Student: A tryptophan sits on a helix of the target, a DUF4160 domain-containing protein from Bacteroidota. How does our 86-residue minibinder meet it?

The target sequence is MPKIFEYLGILIFFYSNEHEPIHVHAKKGEFESRAAFYIANGVISEIKVTEVKGSKPIIGNDLKDFELFLENYADKIVEKWINYFVYHRNVEFEKITKRLK

The starting binder is QKKIRVRLQPINLKGEDLVIFFVTDITDPKNPKPLLIGAARPAPGQTSATDLEKFEGFIKEAEVEFKRDGKKFSADDAIAIARRIQ

A model of the two together, with the target as the first chain:
Amino acid sequence: MPKIFEYLGILIFFYSNEHEPIHVHAKKGEFESRAAFYIANGVISEIKVTEVKGSKPIIGNDLKDFELFLENYADKIVEKWINYFVYHRNVEFEKITKRLK
Amino acid sequence: QKKIRVRLQPINLKGEDLVIFFVTDITDPKNPKPLLIGAARPAPGQTSATDLEKFEGFIKEAEVEFKRDGKKFSADDAIAIARRIQ
């Protein structure tokens, strides 16, 4: 279960058992959400945040922080996903300490 | 006999065109099982030859349904397409 980012206390990571679509998990405290990345014409066309079965979703200001992080780091998230699952590389963990806009 | 689905997903990453392939065991359509995720071409300094060998191994042993833009392909056509897209 590789960690790939941390932003404002939100841990961003992959589970090892991967499937379609390209997706990432986020945890803050007891809360967990998933973000799915949809690709059209070779580029990210949509990111959907969804609930994880059996977990409480990230909500409120934490959700806004998570969504802003996704908007700013979508391409890097997909790059790490490809490196890990397709190319079988280790992926670097990055802590983002600057508040994003 | 196993039934597998191969789906090709084009993606542009840092200006490079890649094709990711997803191999899923769909013998039980209510319980699809992911088998392999790979690329049609290697990244710089890496190789996807092992993934292609696994891919060819899976399609040799199974009835195969291929999907790209909703169309079905033969196994040989899918391999040829994957190798050409790189």

Tutor: Every structure and binding effect here is computed, and none is measured. That tryptophan, the target's Trp81, lies against binder Phe22 and Ile37, while binder Ile11, Leu18 and Ile20 cover the target's Ile82. Binder Arg7 and Lys14 form salt bridges with the target's Glu20 and Glu79, respectively.

Student: With that as the baseline, what happens on swapping the binder's arginine 41 to lysine?

Tutor: The swap is predicted to be tolerated, with no gain, so the baseline stays. This loop arginine only grazes the target's Tyr87, and lysine finds no steady partner. Binder Glu56 picks up contacts with the target's Ala40 and Asn41, to no evident benefit.

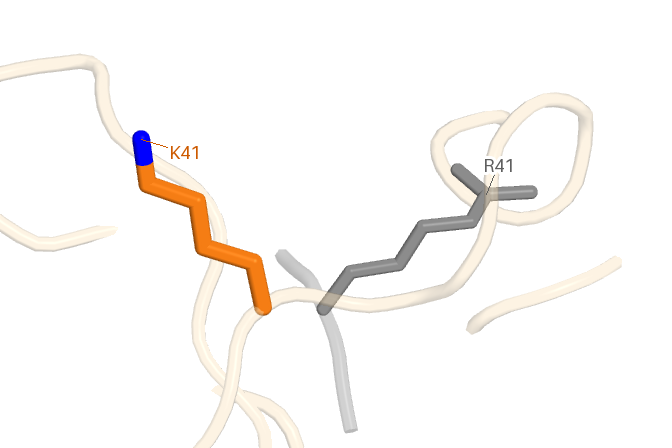
Arginine 41 to lysine, with the old binder laid onto the new pose, the old side chain gray and the new orange; target residues, otherwise blue, are too distant to appear. Each close-up shows one of several predicted models, with close polar atoms joined by dashes; some don't hold up in repeat predictions, and the text doesn't count them.

Student: What about arginine 7 to serine with threonine 50 to leucine?

Tutor: That design is predicted to be advantageous and becomes the baseline. On the first strand, position 7 trades packing and a salt bridge with the target's Glu20 for a hydrogen bond to it. Loop position 50 has no steady contact either way. A small hydroxyl may suit that glutamate, but neither swap is isolated.

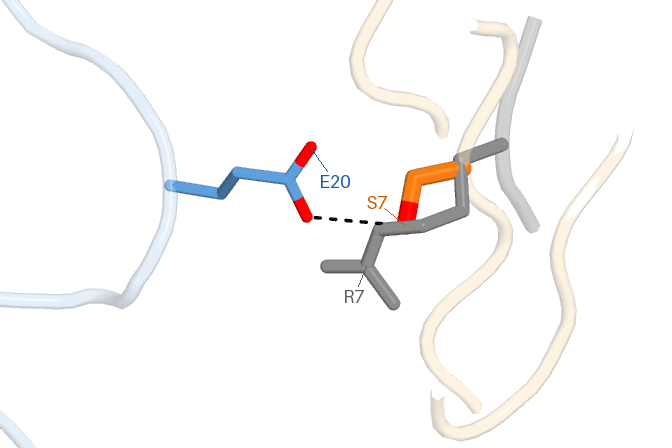
Arginine 7 to serine, beside the target's Glu20.

Student: And leucine 13 to phenylalanine, aspartate 69 to valine and alanine 75 to phenylalanine?

Tutor: Together they are predicted to be damaging. On the first strand, Phe13 keeps leucine's contact with the target's Glu79 and adds Ile82. Loop position 69 loses its faint touch on the target's Ile39, Ala40 and Asn41, while helical position 75 makes no lasting contact. The added packing may not repay the other changes.

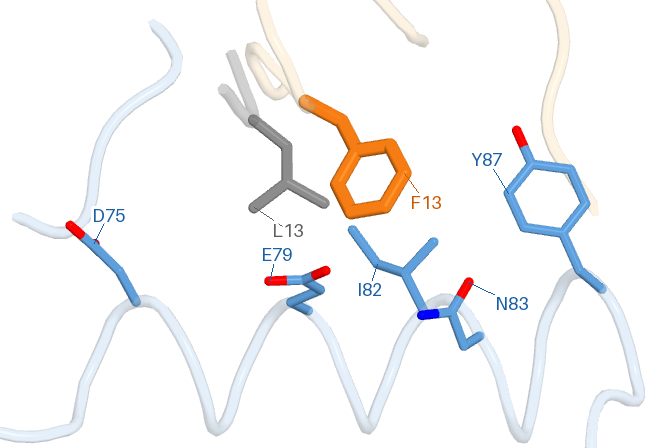
Leucine 13 to phenylalanine, with the target's Asp75, Glu79 and Ile82.

Student: How does phenylalanine 22 to tryptophan fare with glycine 38 to methionine?

Tutor: The prediction is that the pair is damaging. On the second strand, Trp22 retains the target's His19, Glu20 and Trp81 and also reaches Pro21 and Ile22. Position 38, on the third strand, merely brushes the target's Val86 either way. These contacts don't explain the loss.

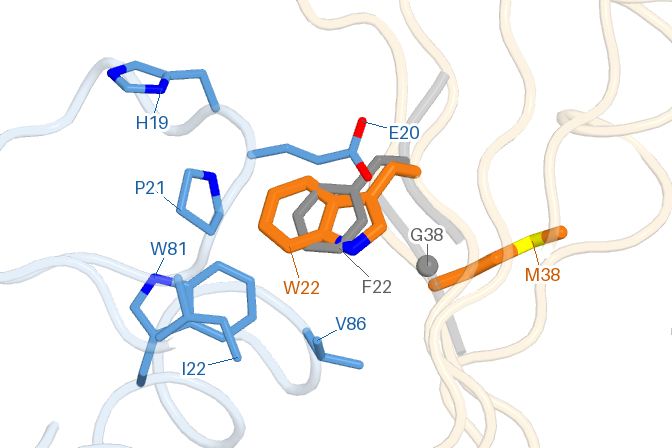
Phenylalanine 22 to tryptophan and glycine 38 to methionine, with the target's His19 through Ile22, Trp81 and Val86.

Student: Does glutamine 9 to leucine matter?

Tutor: It is predicted to be neutral, and Gln9 stays. Both side chains rest against the target's Ile39 from the first strand, so glutamine's carbon stem may already supply the useful packing.

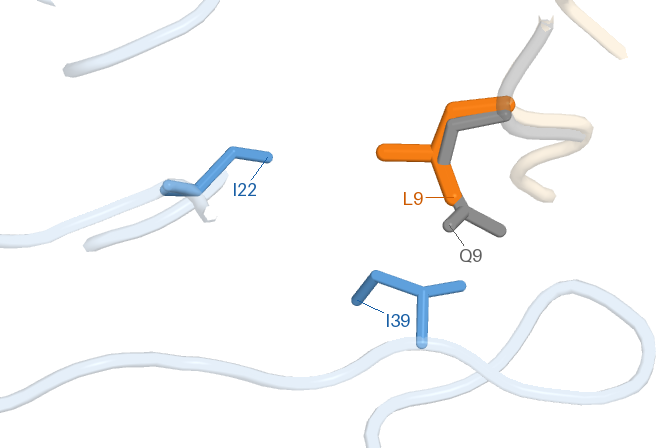
Glutamine 9 to leucine, near the target's Ile22 and Ile39.

Student: What of proline 34 to serine?

Tutor: This swap is predicted to be advantageous and joins the baseline. Proline, on the third strand, hardly reaches the target's Asn17 and Glu18. Serine hydrogen-bonds to the backbone of the target's Glu18 and lies against His19. Unlike proline, it can donate hydrogen bonds, which plausibly helps it engage this loop.

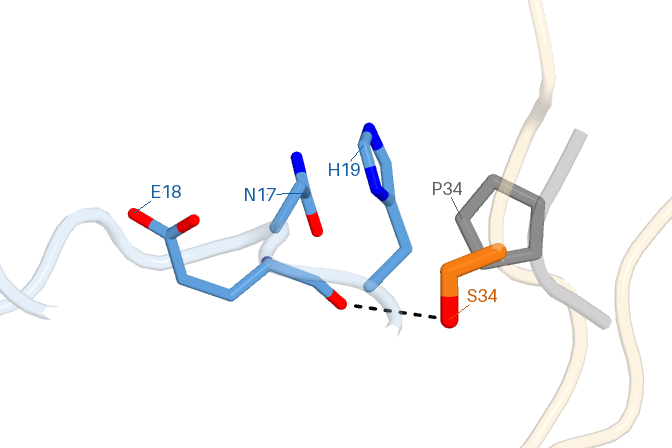
Proline 34 to serine, alongside the target's Asn17, Glu18 and His19.

Student: Suppose we combine isoleucine 20 to threonine, phenylalanine 22 to valine and serine 34 to threonine.

Tutor: That is predicted to be severely damaging, and no reliable pose emerges. In the baseline, second-strand Ile20 covers the target's Trp81 and Ile82, Phe22 spans its Glu20 and Trp81, and Ser34 holds its loop. Shrinking the first two probably removes important hydrophobic packing, though the blame can't be divided.

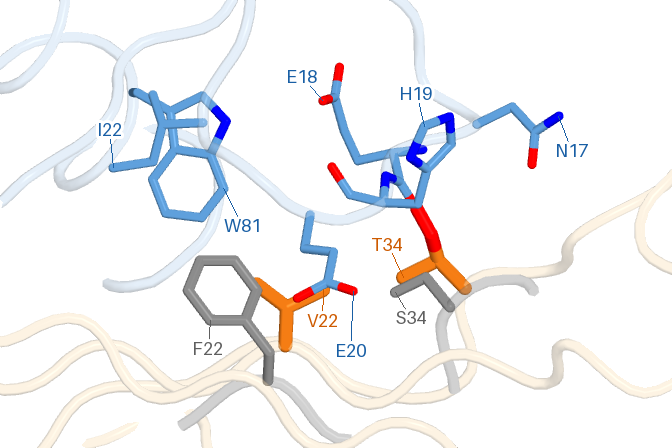
Serine 34 to threonine and phenylalanine 22 to valine, with the target's Asn17 through Glu20 and Trp81.

Student: And isoleucine 20 to tryptophan alone?

Tutor: It too is predicted to be severely damaging, leaving the binder's placement uncertain. Isoleucine fits against the target's Trp81 and Ile82, and I infer that the space cannot take a bulky double ring.

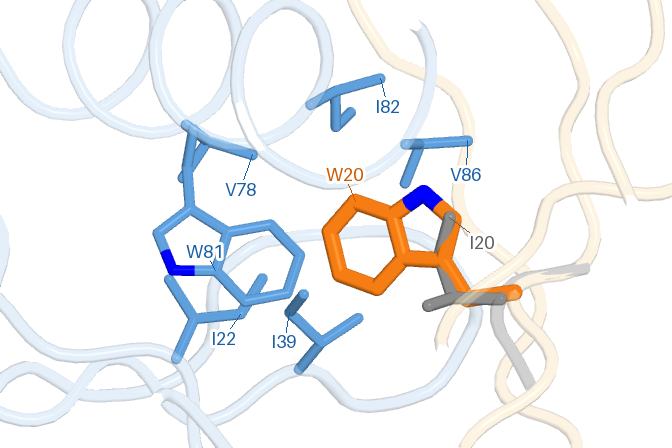
Isoleucine 20 to tryptophan, among the target's Val78, Trp81 and Ile82.

Student: What comes of leucine 18 to phenylalanine plus phenylalanine 22 to lysine?

Tutor: The design is predicted to be damaging. Second-strand position 18 leaves the target's Ile82 and just skims Tyr87. Lys22 hydrogen-bonds to the backbone of the target's Asn17 but gives up the packing against Glu20 and Trp81. Binder Pro32 and Ser34 also shift their loop contacts. Losing two hydrophobic supports is a likely cause.

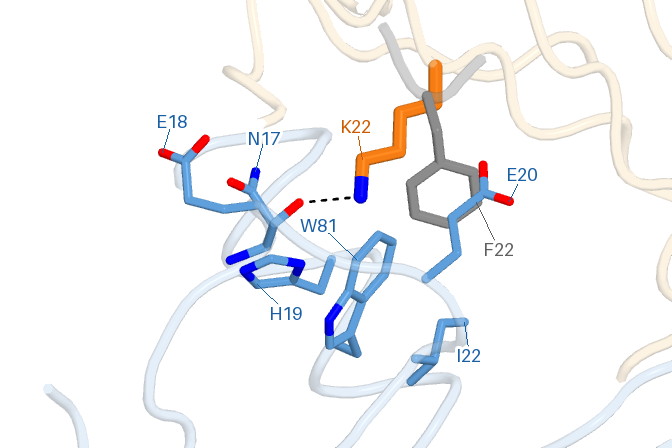
Phenylalanine 22 to lysine, with the target's Asn17, Glu20 and Trp81.

Student: How about just phenylalanine 22 to glutamine?

Tutor: Again the swap is predicted to be damaging. Glutamine still meets the target's Glu20 and Trp81, and binder Arg5 and Pro32 gain contacts with the target's loop. Presumably a flexible amide covers Trp81 less well than an aromatic ring does.

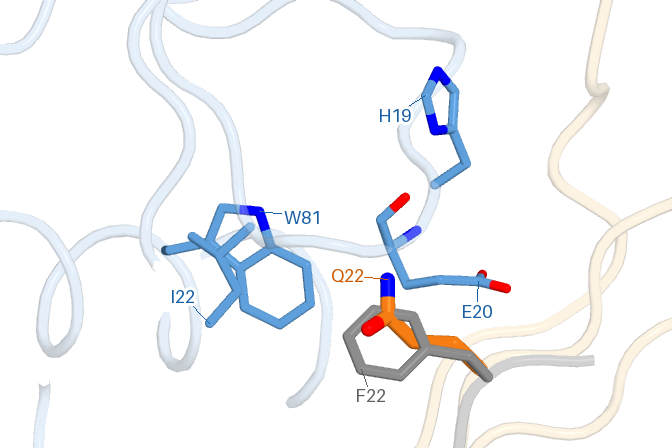
Phenylalanine 22 to glutamine, near the target's His19, Glu20 and Trp81.

Student: What does threonine 24 to isoleucine do?

Tutor: It is predicted to be damaging. Thr24, on the second strand, has no steady target partner, whereas isoleucine leans on the target's His19. The contacts offer no clear reason for the decline.

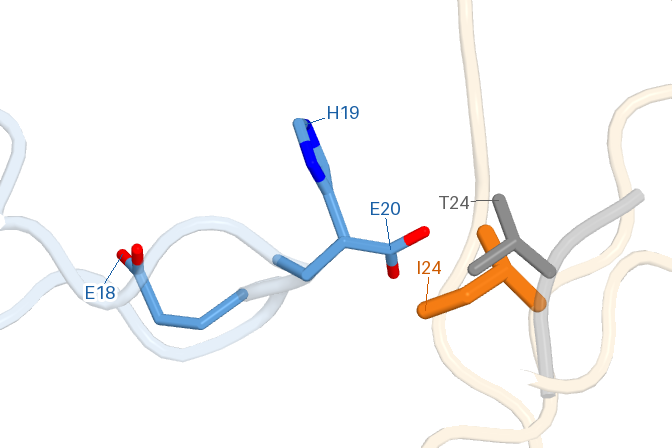
Threonine 24 to isoleucine, beside the target's Glu18, His19 and Glu20.

Student: Take serine 7 to alanine with glutamine 9 to arginine.

Tutor: A damaging effect is predicted. Ala7 cannot keep the hydrogen bond to the target's Glu20. Arg9 forms a salt bridge with that glutamate but abandons the target's Ile39, where glutamine both packs and bonds to the backbone. Binder Leu13 and Lys14 also lose packing against the target's Glu79. The new bridge apparently fails to compensate.

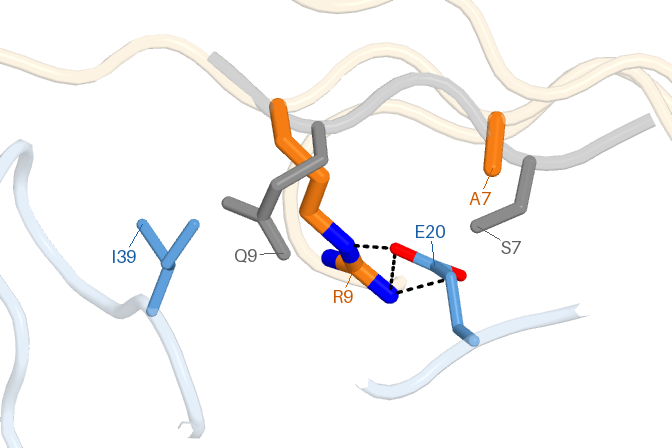
Glutamine 9 to arginine and serine 7 to alanine, with the target's Glu20 and Ile39.

Student: And isoleucine 11 to glutamine with phenylalanine 22 to valine?

Tutor: This pair is predicted to be severely damaging, with no dependable binding arrangement. First-strand Ile11 normally bridges the target's Ile39 and Ile82, while Phe22 covers its Glu20 and Trp81. Making one polar and the other small probably weakens both patches at once.

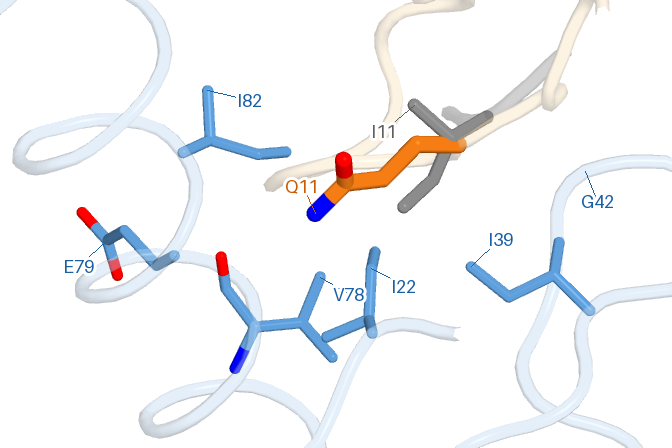
Isoleucine 11 to glutamine, laid onto the baseline's pose, with the target's Ile39, Val78 and Ile82.

Student: What if phenylalanine 22 to tryptophan comes with glutamate 61 to aspartate?

Tutor: That combination is predicted to be advantageous and is the new baseline. Trp22 keeps the target's Glu20 and Trp81 and adds His19, Pro21 and Ile22, while loop position 61 has no steady contact before or after. The broader ring plausibly helps, which would cast suspicion on Met38 in the earlier design. But position 34 also differs between them, and tryptophan is never tested alone here.

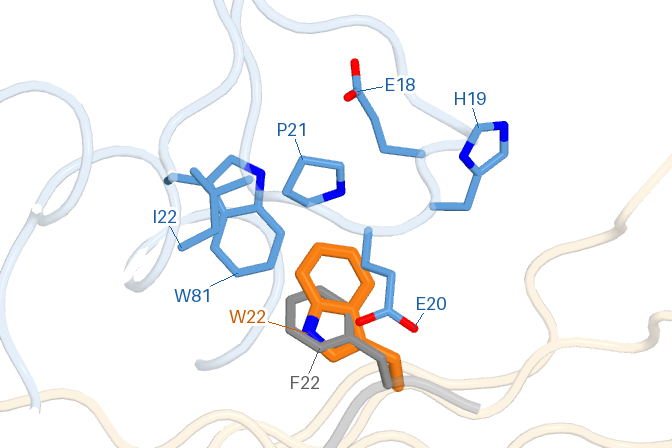
Phenylalanine 22 to tryptophan, with the target's Glu18 through Ile22 and Trp81.

Student: How do serine 7 to aspartate and leucine 36 to alanine turn out?

Tutor: They are predicted to be strongly damaging. Asp7 puts a negative charge beside the target's Glu20, so repulsion probably replaces the hydrogen bond. Third-strand position 36 has no steady target contact, though trimming it might disturb the binder's fold. Binder Ile11 and Leu18 also come off the target's Ile82.

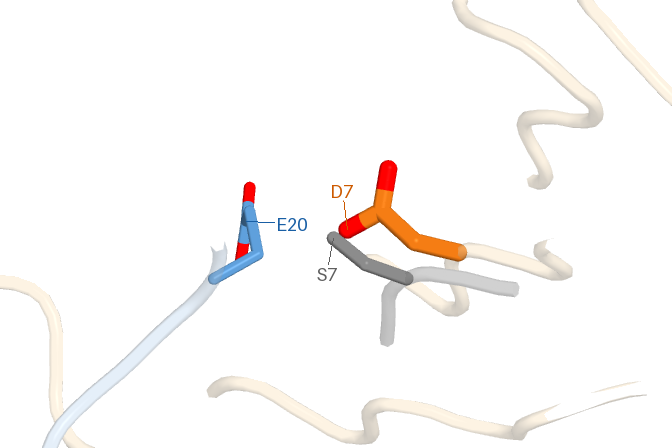
Serine 7 to aspartate, beside the target's Glu20.

Student: Consider glutamine 9 to glutamate, aspartate 17 to isoleucine and isoleucine 37 to proline.

Tutor: The trio is predicted to be severely damaging. Glu9 still meets the target's Ile39, and second-strand position 17 remains without a partner. Position 37 goes from packing against the target's Trp81 to scarcely reaching it or Phe85. Proline lacks a backbone amide hydrogen and may distort the third strand, although its effect isn't separated.

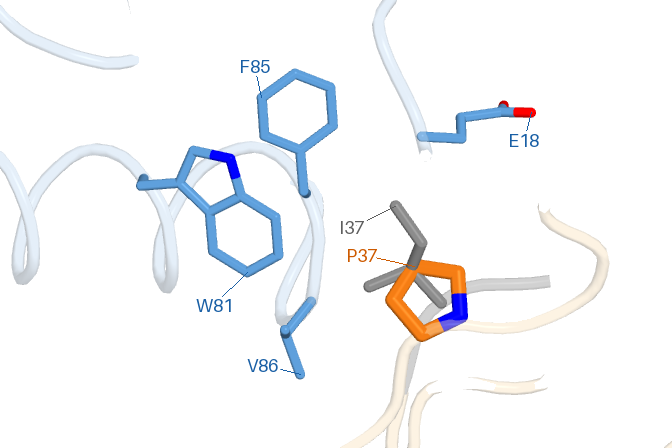
Isoleucine 37 to proline, near the target's Trp81, Phe85 and Val86.

Student: What about aspartate 69 to asparagine?

Tutor: That swap is predicted to be damaging. Either loop residue only grazes the target's Ile39, so the contacts leave this unexplained, though the lost charge may matter.

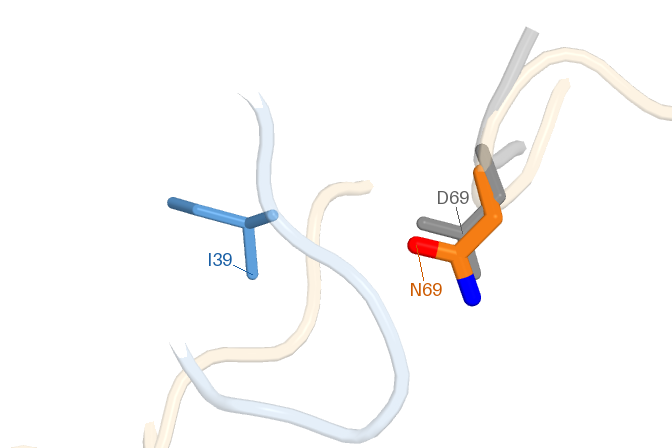
Aspartate 69 to asparagine, near the target's Ile39.

Student: And alanine 39 to methionine, glutamine 46 to tyrosine and lysine 67 to leucine?

Tutor: These are predicted to be advantageous, and all enter the baseline. Before, third-strand Ala39 just brushes the target's Val86 and loop Gln46 has no steady partner. Now Met39 and Tyr46 both pack against the target's Ile82 and Tyr87, and the backbone of binder Thr47 hydrogen-bonds to that tyrosine. Fourth-strand position 67 stays out of contact. Binder Ile11 and Leu18 release the target's Ile82, while binder Leu13 gains its Asp75 and Val78. Wider hydrophobic coverage is a reasonable explanation, with the credit belonging to the set.

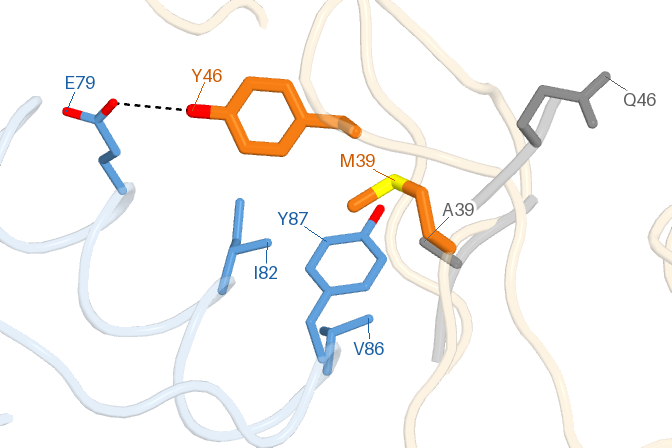
Glutamine 46 to tyrosine and alanine 39 to methionine, with the old binder laid onto the new pose, beside the target's Ile82, Val86 and Tyr87.

Student: What follows from glutamine 9 to valine, leucine 13 to aspartate and aspartate 69 to serine?

Tutor: The design is predicted to be severely damaging and cannot be placed with confidence. In the baseline, Gln9 meets the target's Ile39, and Asp69 now contacts its Ala40 and Asn41. Leu13 lies against the target's Asp75, Val78 and Glu79, where another acid would probably be repelled, though any of the swaps could contribute.

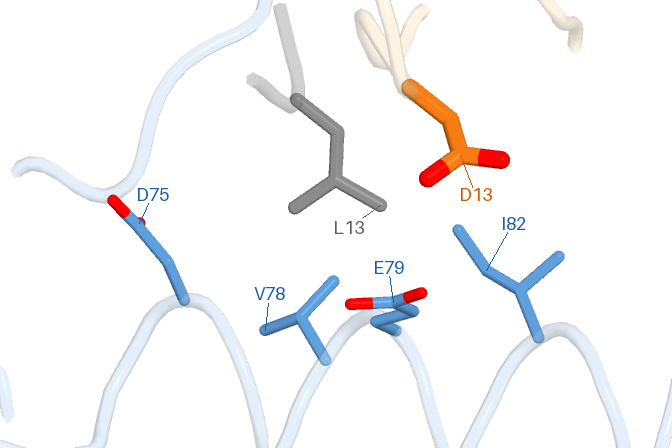
Leucine 13 to aspartate, with the target's Asp75, Val78 and Glu79.

Student: Which design is best overall?

Tutor: The current baseline, which is predicted to be strongly advantageous over the start. It carries Ser7, Trp22, Ser34, Met39, Tyr46, Leu50, Asp61 and Leu67.

Its sequence is QKKIRVSLQPINLKGEDLVIFWVTDITDPKNPKSLLIGMARPAPGYTSALDLEKFEGFIKDAEVEFLRDGKKFSADDAIAIARRIQ

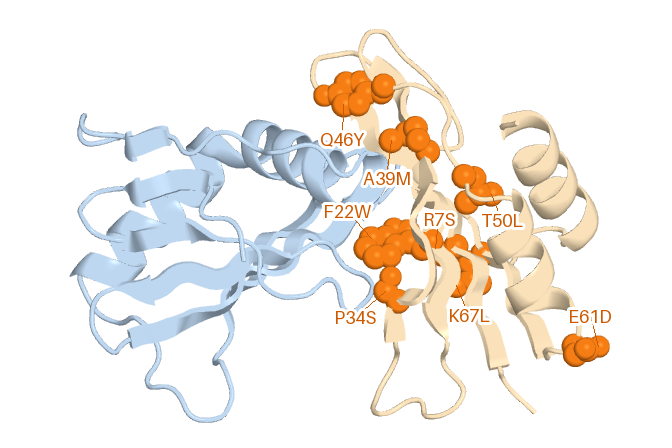
The final complex, with the target pale blue, the binder pale orange and side chains that differ from the start as orange spheres.

Student: So what does this target want from a binder?

Tutor: The predictions favor a fitted hydrophobic surface over the target's Trp81, Ile82 and their neighbors: isoleucines at binder positions 11, 20 and 37, and an aromatic ring at 22. Met39 and Tyr46 appear to extend that surface to the target's Tyr87. Around it, they favor small hydrogen-bonding residues at binder positions 7 and 34, facing the target's Glu20 and Glu18. They also favor keeping binder Leu13 and Asp69, with glutamine or leucine at 9.

They argue against acids at binder positions 7 and 13, small or polar residues at 22, and proline at 37, though much of that evidence comes from combined swaps. Single swaps warn against tryptophan at 20, glutamine at 22, isoleucine at 24 and asparagine at 69.